Tuning a nanobody against a helix-turn-helix regulator

The target is a helix-turn-helix transcriptional regulator from Bacillaceae, or possibly one domain of it: MEIKKKLSEWKKGNPIKKFRKDKGLSQPDVASLLGVSTYTVQRWEDGSVNPSGDNGNKLNELIVGFDDEWKDWKKKRPTV

The starting binder is a nanobody: EVQLVESGGGLVQAGGSLRLSCVASGILVEEVVMAWYRQPPGNERDWVATIVGRLKKYADSVKGRFTVSRDNAKNTLYLQMNSLEPEDTATYYCWDKTNKIWGQGTLVTVSS

Predicted starting complex, target first:
């Protein structure tokens, strides 16, 4: 299986993406709730940036168990 | 089917307080994104407040005066409105953003 397909499947499991789709929220909606840019939410959902500091705290308020879900998801990132 | 019923509106003097209620059926208020909007006479609906999980967000015009909350046992969303101003006069709507359902609205009139 090509690495592109594995990465695409992995991104579908992103805790922020799963939460917002379950709640009927767009990426701009999440950005507004957290006081960040939509670009920031996009980088969280593609795995290129980890939430940290105040944003990590807000995400734990928004998503029950966020820290554990994030760590579990990051560990499963496909490698070459 | 999701239904939202607002109540608690009325006439109040400037500086006064009101608590609005939104009773939900067909959903659990703690499981969806709930919001309050208001529509001033002759204007569009404006966002007031959102509650999701433990997170609460407010429009700048109401920060420090309004508080959104919910009572999960009663499946009810609340908006506590303090220090009311004539500019707060509007029909207030409960909004379930997850399911995209509006309530029917409750009128708040703030007299000077």
């Amino acid at each position: 299986m090509e690495i592109k397909k594995k990465l695409s499947e992995w991104k579908k499991g992103n805790p922020i993406k799963k939460f917002r789709k379950d709640k009927g929220l767009s990426q701009p909606d999440v950005a507004s709730l957290l006081g960040v840019s939509t670009y920031t939410v996009q980088r969280w959902e593609d795995g290129s940036v980890n939430p940290s500091g105040d944003n990590g705290n807000k995400l734990n308020e928004l998503i029950v168990g966020f820290d554990d879900e994030w760590k579990d998801w990051k560990k499963k990132r496909p490698t070459v | 089917e999701v239904q939202l019923v607002e109540s608690g509106g009325g006439l109040v003097q400037a500086g006064g307080s009101l608590r609005l209620s939104c009773v939900a059926s067909g959903i659990l208020v703690e499981e969806v994104v709930m919001a309050w909007y208001r529509q001033p006479p002759g204007n569009e609906r404006d966002w007031v407040a959102t509650i999701v999980g433990r997170l609460k967000k407010y429009a700048d015009s109401v920060k420090g005066r309004f508080t959104v909350s919910r009572d999960n046992a009663k499946n009810t969303l609340y908006l506590q409105m303090n220090s009311l101003e004539p500019e707060d006069t509007a029909t207030y709507y409960c909004w379930d953003k997850t399911n995209k359902i509006w309530g029917q609205g409750t009128l708040v009139t703030v007299s000077s």

The site is mostly helical, with hydrophobic target residues such as L25, L33 and L62 among the charged K23, D29 and E61. The binder meets it with all three variable loops: E31 and V33 in CDR1, T50, V52, R54, L55 and K57 in CDR2, and K97 and T98 in CDR3. Numbering runs sequentially along each chain, rather than following an antibody scheme.

Every structure and binding outcome here is a computed prediction, with no assay behind it. Each trial mutates the best binder so far, called the template, and is compared with it.

Is K to V at position 97 neutral for predicted binding?

Result: No, it is detrimental. In the template, the binder's K97 lies against target L25 and D29 and forms a salt bridge with D29. Valine is shorter and uncharged, so it cannot supply that bridge, which probably explains why the variant has no reliable docked structure. K97 stays.

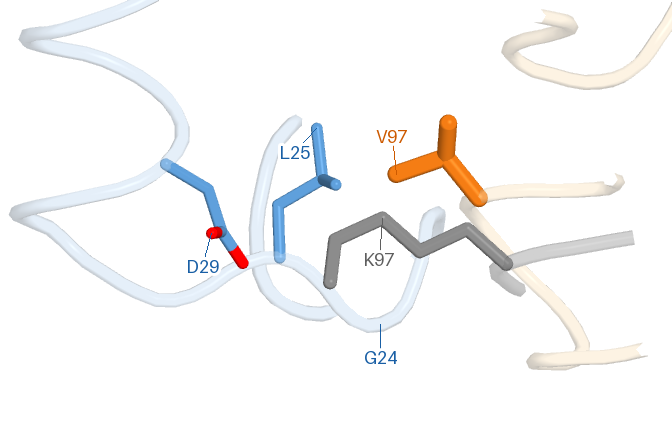
K to V at position 97 near target G24, L25 and D29, with the old side chain gray, the new one orange and target residues blue. The close-ups each come from a single predicted structure, whose polar contacts are dashed; the text goes by what most predictions agree on, which may be fewer bonds.

In which direction do E to D at position 31 and G to V at position 53 push predicted binding?

Result: Upward. The binder's D31 keeps the hydrogen bond that its backbone makes to target K23. G53 only grazes target E61, whereas V53 settles against target F19 and L62. That added hydrophobic contact is a plausible cause, though the mutations are not tested separately. Both enter the template.

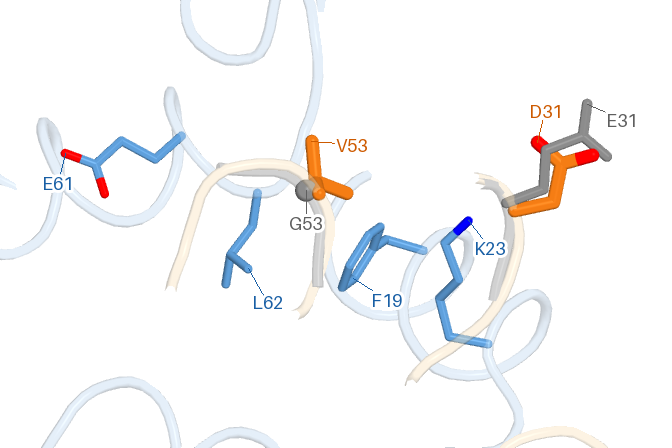
G to V at position 53 and E to D at position 31, with target F19, K23, E61 and L62.

What do D to W at position 31, T to W at position 50 and T to E at position 98 do to predicted affinity?

Result: They lower it sharply, and the complex becomes uncertain. In the template, the binder's D31 and T98 both hydrogen-bond to target K23, while T50 brushes target L33. Two bulky tryptophans and a new charge offer several ways to upset the fit, and none can be singled out. The template stands.

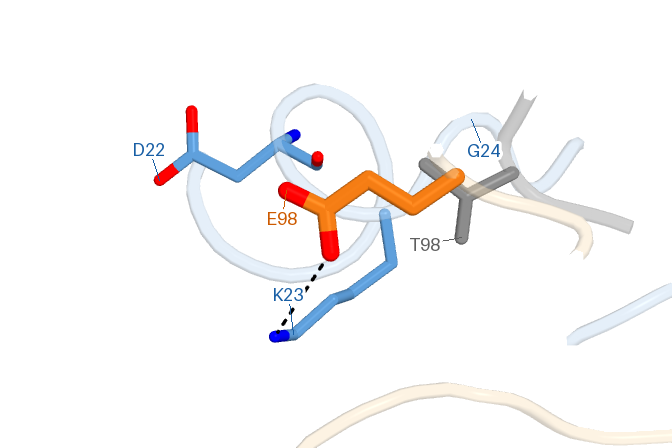
T to E at position 98, with target D22, K23 and G24.

Does the variant with V to G at position 53 and L to G at position 55 outperform the template in predicted binding?

Result: No, it underperforms badly, with no dependable pose. The binder's V53 covers target F19 and L62, and its L55 covers target L33 and L62. Glycines remove both side chains and may also loosen CDR2. The starting design docks with G53, which casts suspicion on position 55. Neither mutation is kept.

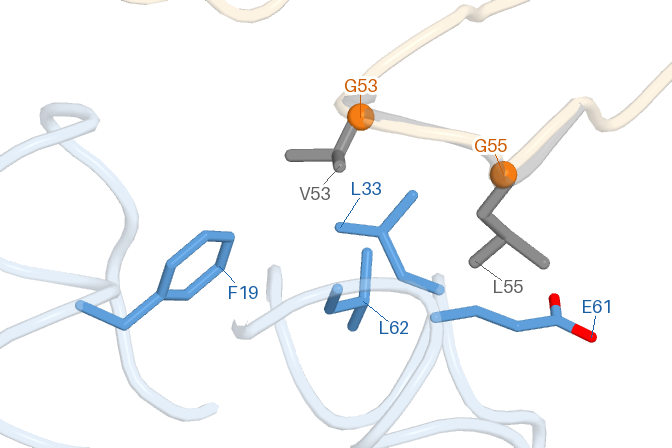
L to G at position 55 and V to G at position 53, overlaid on the template's pose, with target F19, L33, E61 and L62.

Where does L to E at position 55 stand relative to the template in predicted binding?

Result: Far behind, and no convincing complex emerges. This single mutation puts a carboxylate where the binder's leucine rests on target L33 and L62. Burying a charge against leucines is costly, and nearby target E61 may repel it too. L55 stays.

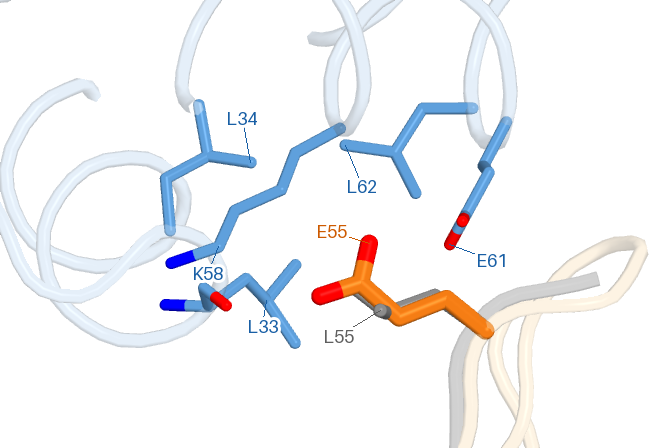
L to E at position 55, overlaid on the template's pose, with target L33, L34, K58, E61 and L62.

What consequence do L to I at position 28, D to E at position 31 and V to N at position 53 have for predicted binding?

Result: It becomes much stronger. The binder's N53 trades valine's contacts with target F19 and L62 for a hydrogen bond to the L62 backbone. Binder L55 gains contact with target E61, while V52 loses target L33. The restored E31 keeps its backbone bond to target K23, and position 28 makes no lasting contact either way. The new hydrogen bond is an attractive explanation, but the three mutations share the credit and all enter the template.

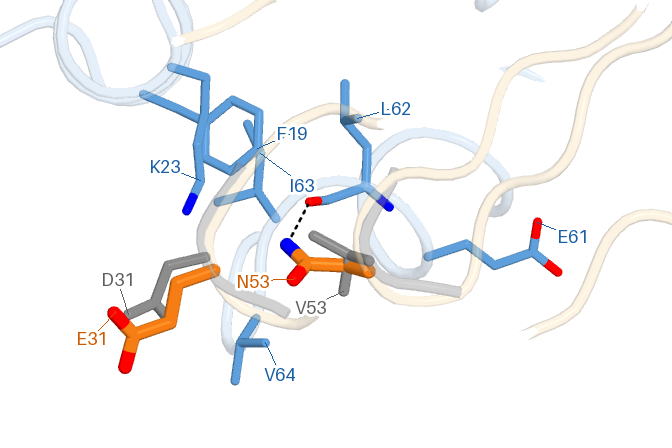
V to N at position 53 and D to E at position 31, with target F19, K23 and E61 through V64.

Are T to V at position 50, R to H at position 54 and L to Q at position 55 together neutral for predicted binding?

Result: No, they are very detrimental, leaving the pose unresolved. In the template, binder T50 touches target L33, R54 hydrogen-bonds to the backbones of target N60 and E61, and L55 contacts target L33, E61 and L62. A polar glutamine on those leucines would echo the glutamate result, though the other mutations may contribute. All are dropped.

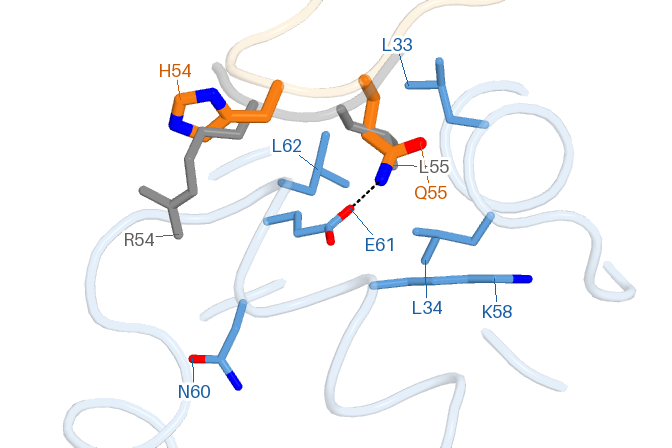
L to Q at position 55 and R to H at position 54, with target L33, L34, K58 and N60 through L62.

In which direction does L to F at position 55 push predicted binding?

Result: Upward. The binder's F55 keeps leucine's contacts with target L33, E61 and L62, reaches target L34 and K58 as well, and adds a hydrogen bond between its backbone and that of E61. Binder V52 loses touch with target L62. The broad ring seems to fill this largely hydrophobic patch more completely, and F55 joins the template.

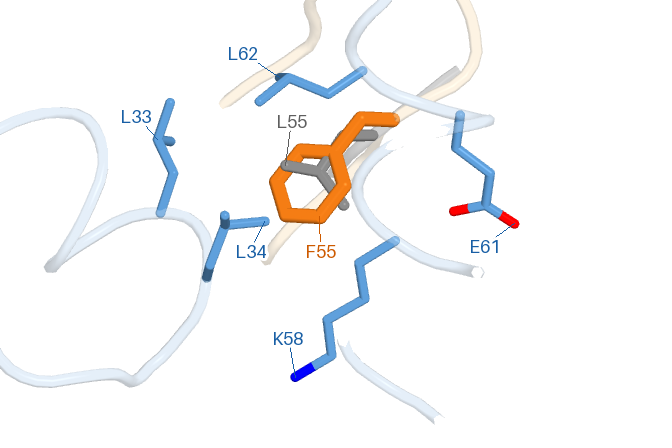
L to F at position 55, with target L33, L34, K58, E61 and L62.

What do E to Y at position 31, V to Y at position 32 and N to M at position 53 do to predicted affinity?

Result: They lower it greatly, and the binder cannot be placed with confidence. Methionine lacks the amide with which binder N53 bonds to the target L62 backbone. The tyrosines add bulk near target K23, which binder E31 bonds to and V32 only skims. Either effect could be responsible, and the template is unchanged.

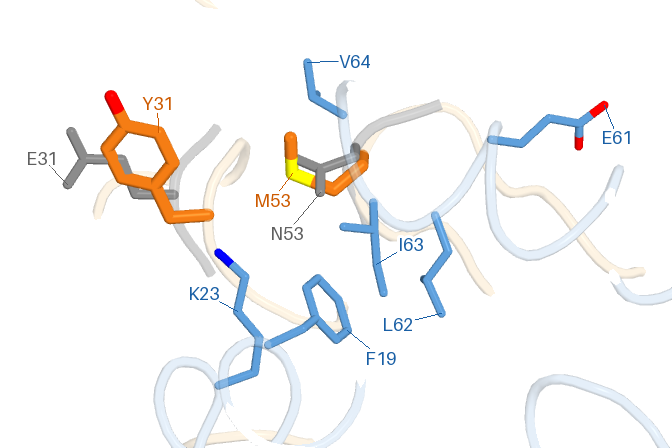
N to M at position 53 and E to Y at position 31, with target F19, K23 and E61 through V64.

Does R to K at position 54 outperform the template in predicted binding?

Result: No, they perform about alike. The binder's K54 loses arginine's hydrogen bond to the target N60 backbone but still lies against target E61, with their backbones bonded. The N60 bond therefore looks dispensable, at least with a long, positive side chain here. R54 remains.

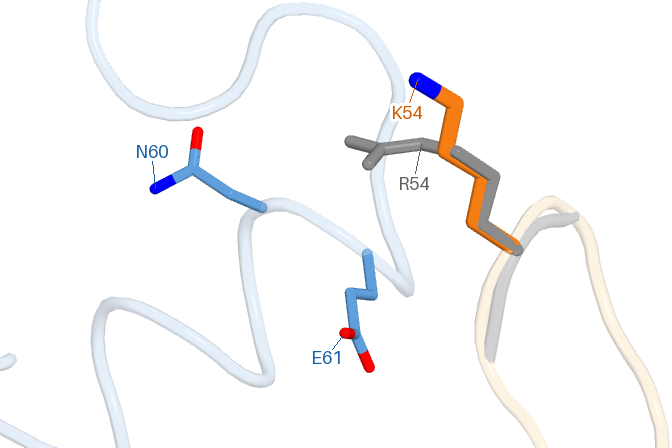
R to K at position 54, with target N60 and E61.

Where does V to G at position 52 stand relative to the template in predicted binding?

Result: Far behind, without a trustworthy pose. The binder's V52 now rests on just target F19, so it might look expendable. Glycine removes that contact and frees the backbone, so the valine may both cover F19 and brace CDR2. It stays.

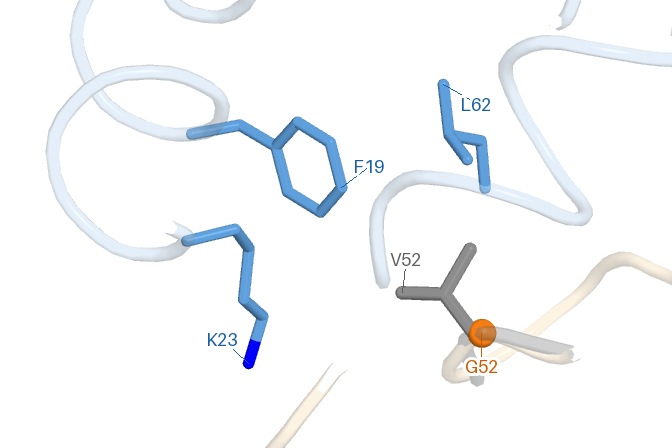
V to G at position 52, overlaid on the template's pose, with target F19, K23 and L62.

What consequence do V to I at position 32, V to D at position 33 and T to V at position 98 have for predicted binding?

Result: It becomes much weaker, and no clear binding mode remains. Binder V32 hardly meets the target, but V33 lies on target K23 and L25, an awkward place for a short, charged aspartate. Valine at 98 also lacks the hydroxyl suited to bonding with the target K23 backbone. The causes cannot be separated, and nothing carries forward.

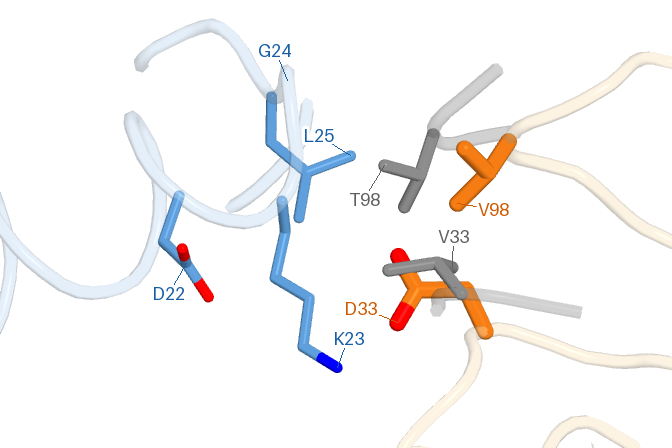
T to V at position 98 and V to D at position 33, with target D22 through L25.

Is N to Y at position 53 neutral for predicted binding?

Result: No, it is detrimental. The binder's Y53 spreads across target E61, L62, I63 and V64 but gives up the hydrogen bond to the L62 backbone. Binder V52 regains target L62, and R54 loses its bond to target N60. Wider contact apparently does not replace a well-placed hydrogen bond, so N53 stays.

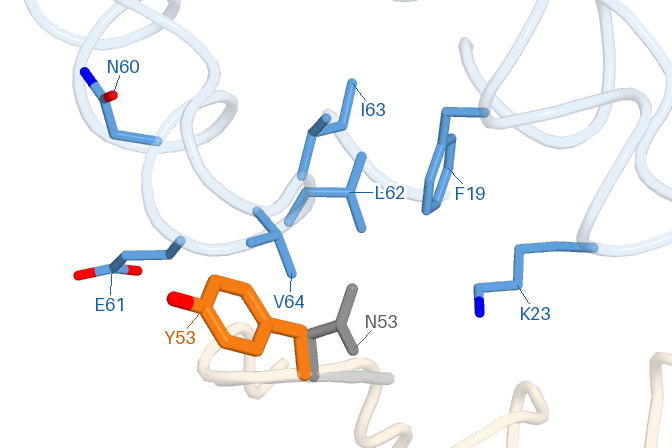
N to Y at position 53, with target F19, K23 and N60 through V64.

In which direction does N to K at position 53 push predicted binding?

Result: Steeply downward. The binder's K53 touches target L62 without bonding to its backbone. The neighbors shift too: binder V52 leaves target F19 for L33 and L62, T50 loses target L33, and R54 loses its bond to target N60. A long, charged side chain seems to unsettle the loop, and it is not kept.

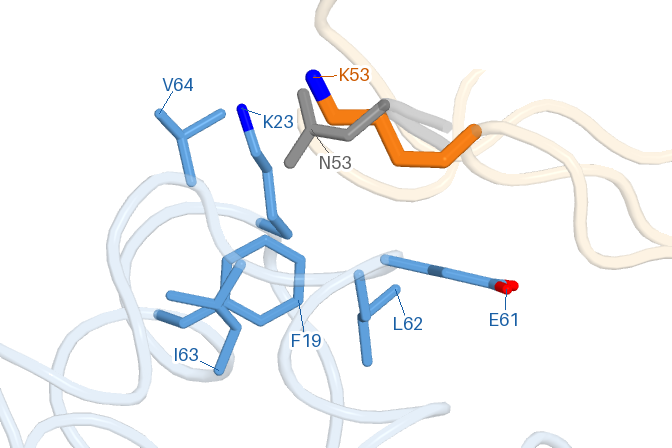
N to K at position 53, with target F19, K23 and E61 through V64.

What do V to L at position 32, R to N at position 54 and F to M at position 55 do to predicted affinity?

Result: They lower it substantially. The binder's M55 keeps target L33, L34, K58 and L62 but loses both its contact and its backbone bond with E61. Binder N54 holds target E61 but not N60, L32 makes no consistent contact, and V52 moves from target F19 to L62. Since lysine at 54 tolerates losing N60, the missing ring is a reasonable suspect, though it is not isolated. The template stands.

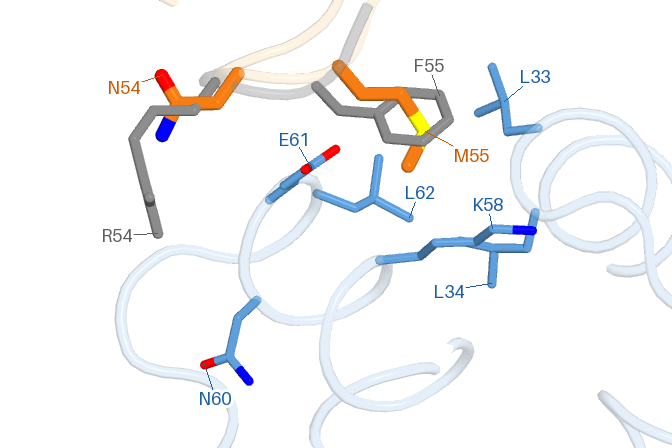
F to M at position 55 and R to N at position 54, with target L33, L34, K58 and N60 through L62.

Does N to R at position 53 outperform the template in predicted binding?

Result: No, it underperforms by a wide margin. The binder's R53 hydrogen-bonds to the backbones of target N60 and E61 and touches L62 and V64, while V52 gains target L62 and R54 loses its N60 bond. These contacts alone do not explain so large a drop, but arginine, like tyrosine and lysine, forfeits the bond to the target L62 backbone. N53 remains.

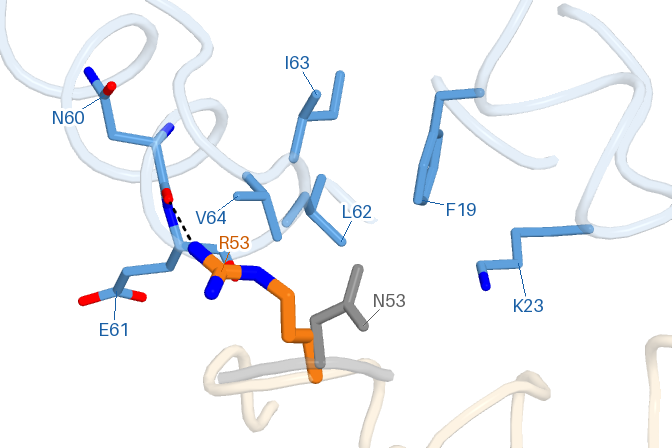
N to R at position 53, with target F19, K23 and N60 through V64.

Where does the variant with K to L at position 57 and T to S at position 98 stand relative to the template in predicted binding?

Result: Far behind. The binder's L57 still touches target L33 but loses lysine's hydrogen bond to the target S32 backbone. Binder S98 keeps its bond to the target K23 backbone but, lacking threonine's methyl group, no longer nestles against that residue. Either loss may matter, and neither mutation is adopted.

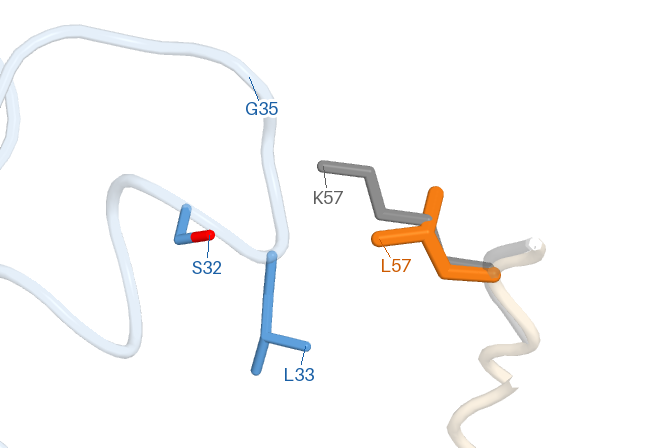
K to L at position 57, with target S32, L33 and G35.

The best design overall is the template established by phenylalanine at 55: EVQLVESGGGLVQAGGSLRLSCVASGIIVEEVVMAWYRQPPGNERDWVATIVNRFKKYADSVKGRFTVSRDNAKNTLYLQMNSLEPEDTATYYCWDKTNKIWGQGTLVTVSS

It differs from the start by L to I at position 28, G to N at position 53 and L to F at position 55. Its modelled interface is confident, and its predicted binding is far better than the starting design's.

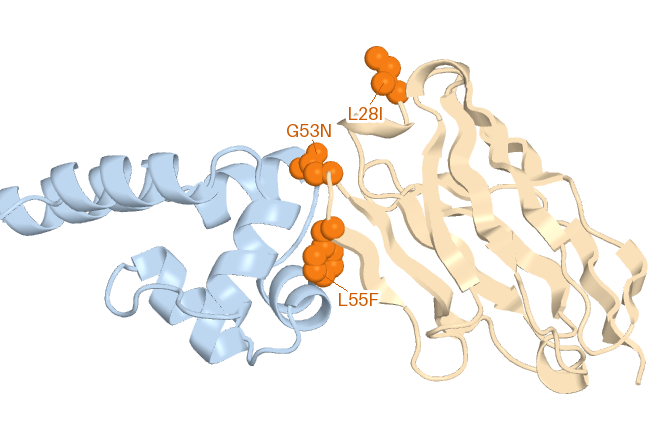
The whole final complex, with the target pale blue, the binder pale orange and side chains that differ from the start as orange spheres.

For this target, the predictions favor an interface centered on the binder's CDR2. Position 55 wants a large hydrophobe, with phenylalanine the best tried, to cover target L33, L34 and L62. Position 53 does best with a compact asparagine that bonds to the target L62 backbone. Position 52 favors valine against target F19, while 54 accepts arginine or lysine beside target E61.

Around that core, the predictions favor lysine at 97 for its salt bridge with target D29. On evidence from combined mutations only, they also support keeping binder K57 by target S32, V33 on target K23 and L25, and T98 against target K23. They argue against glycine at 52, glutamate at 55, valine at 97 and tyrosine, lysine or arginine at 53, even when a larger side chain touches more of the target.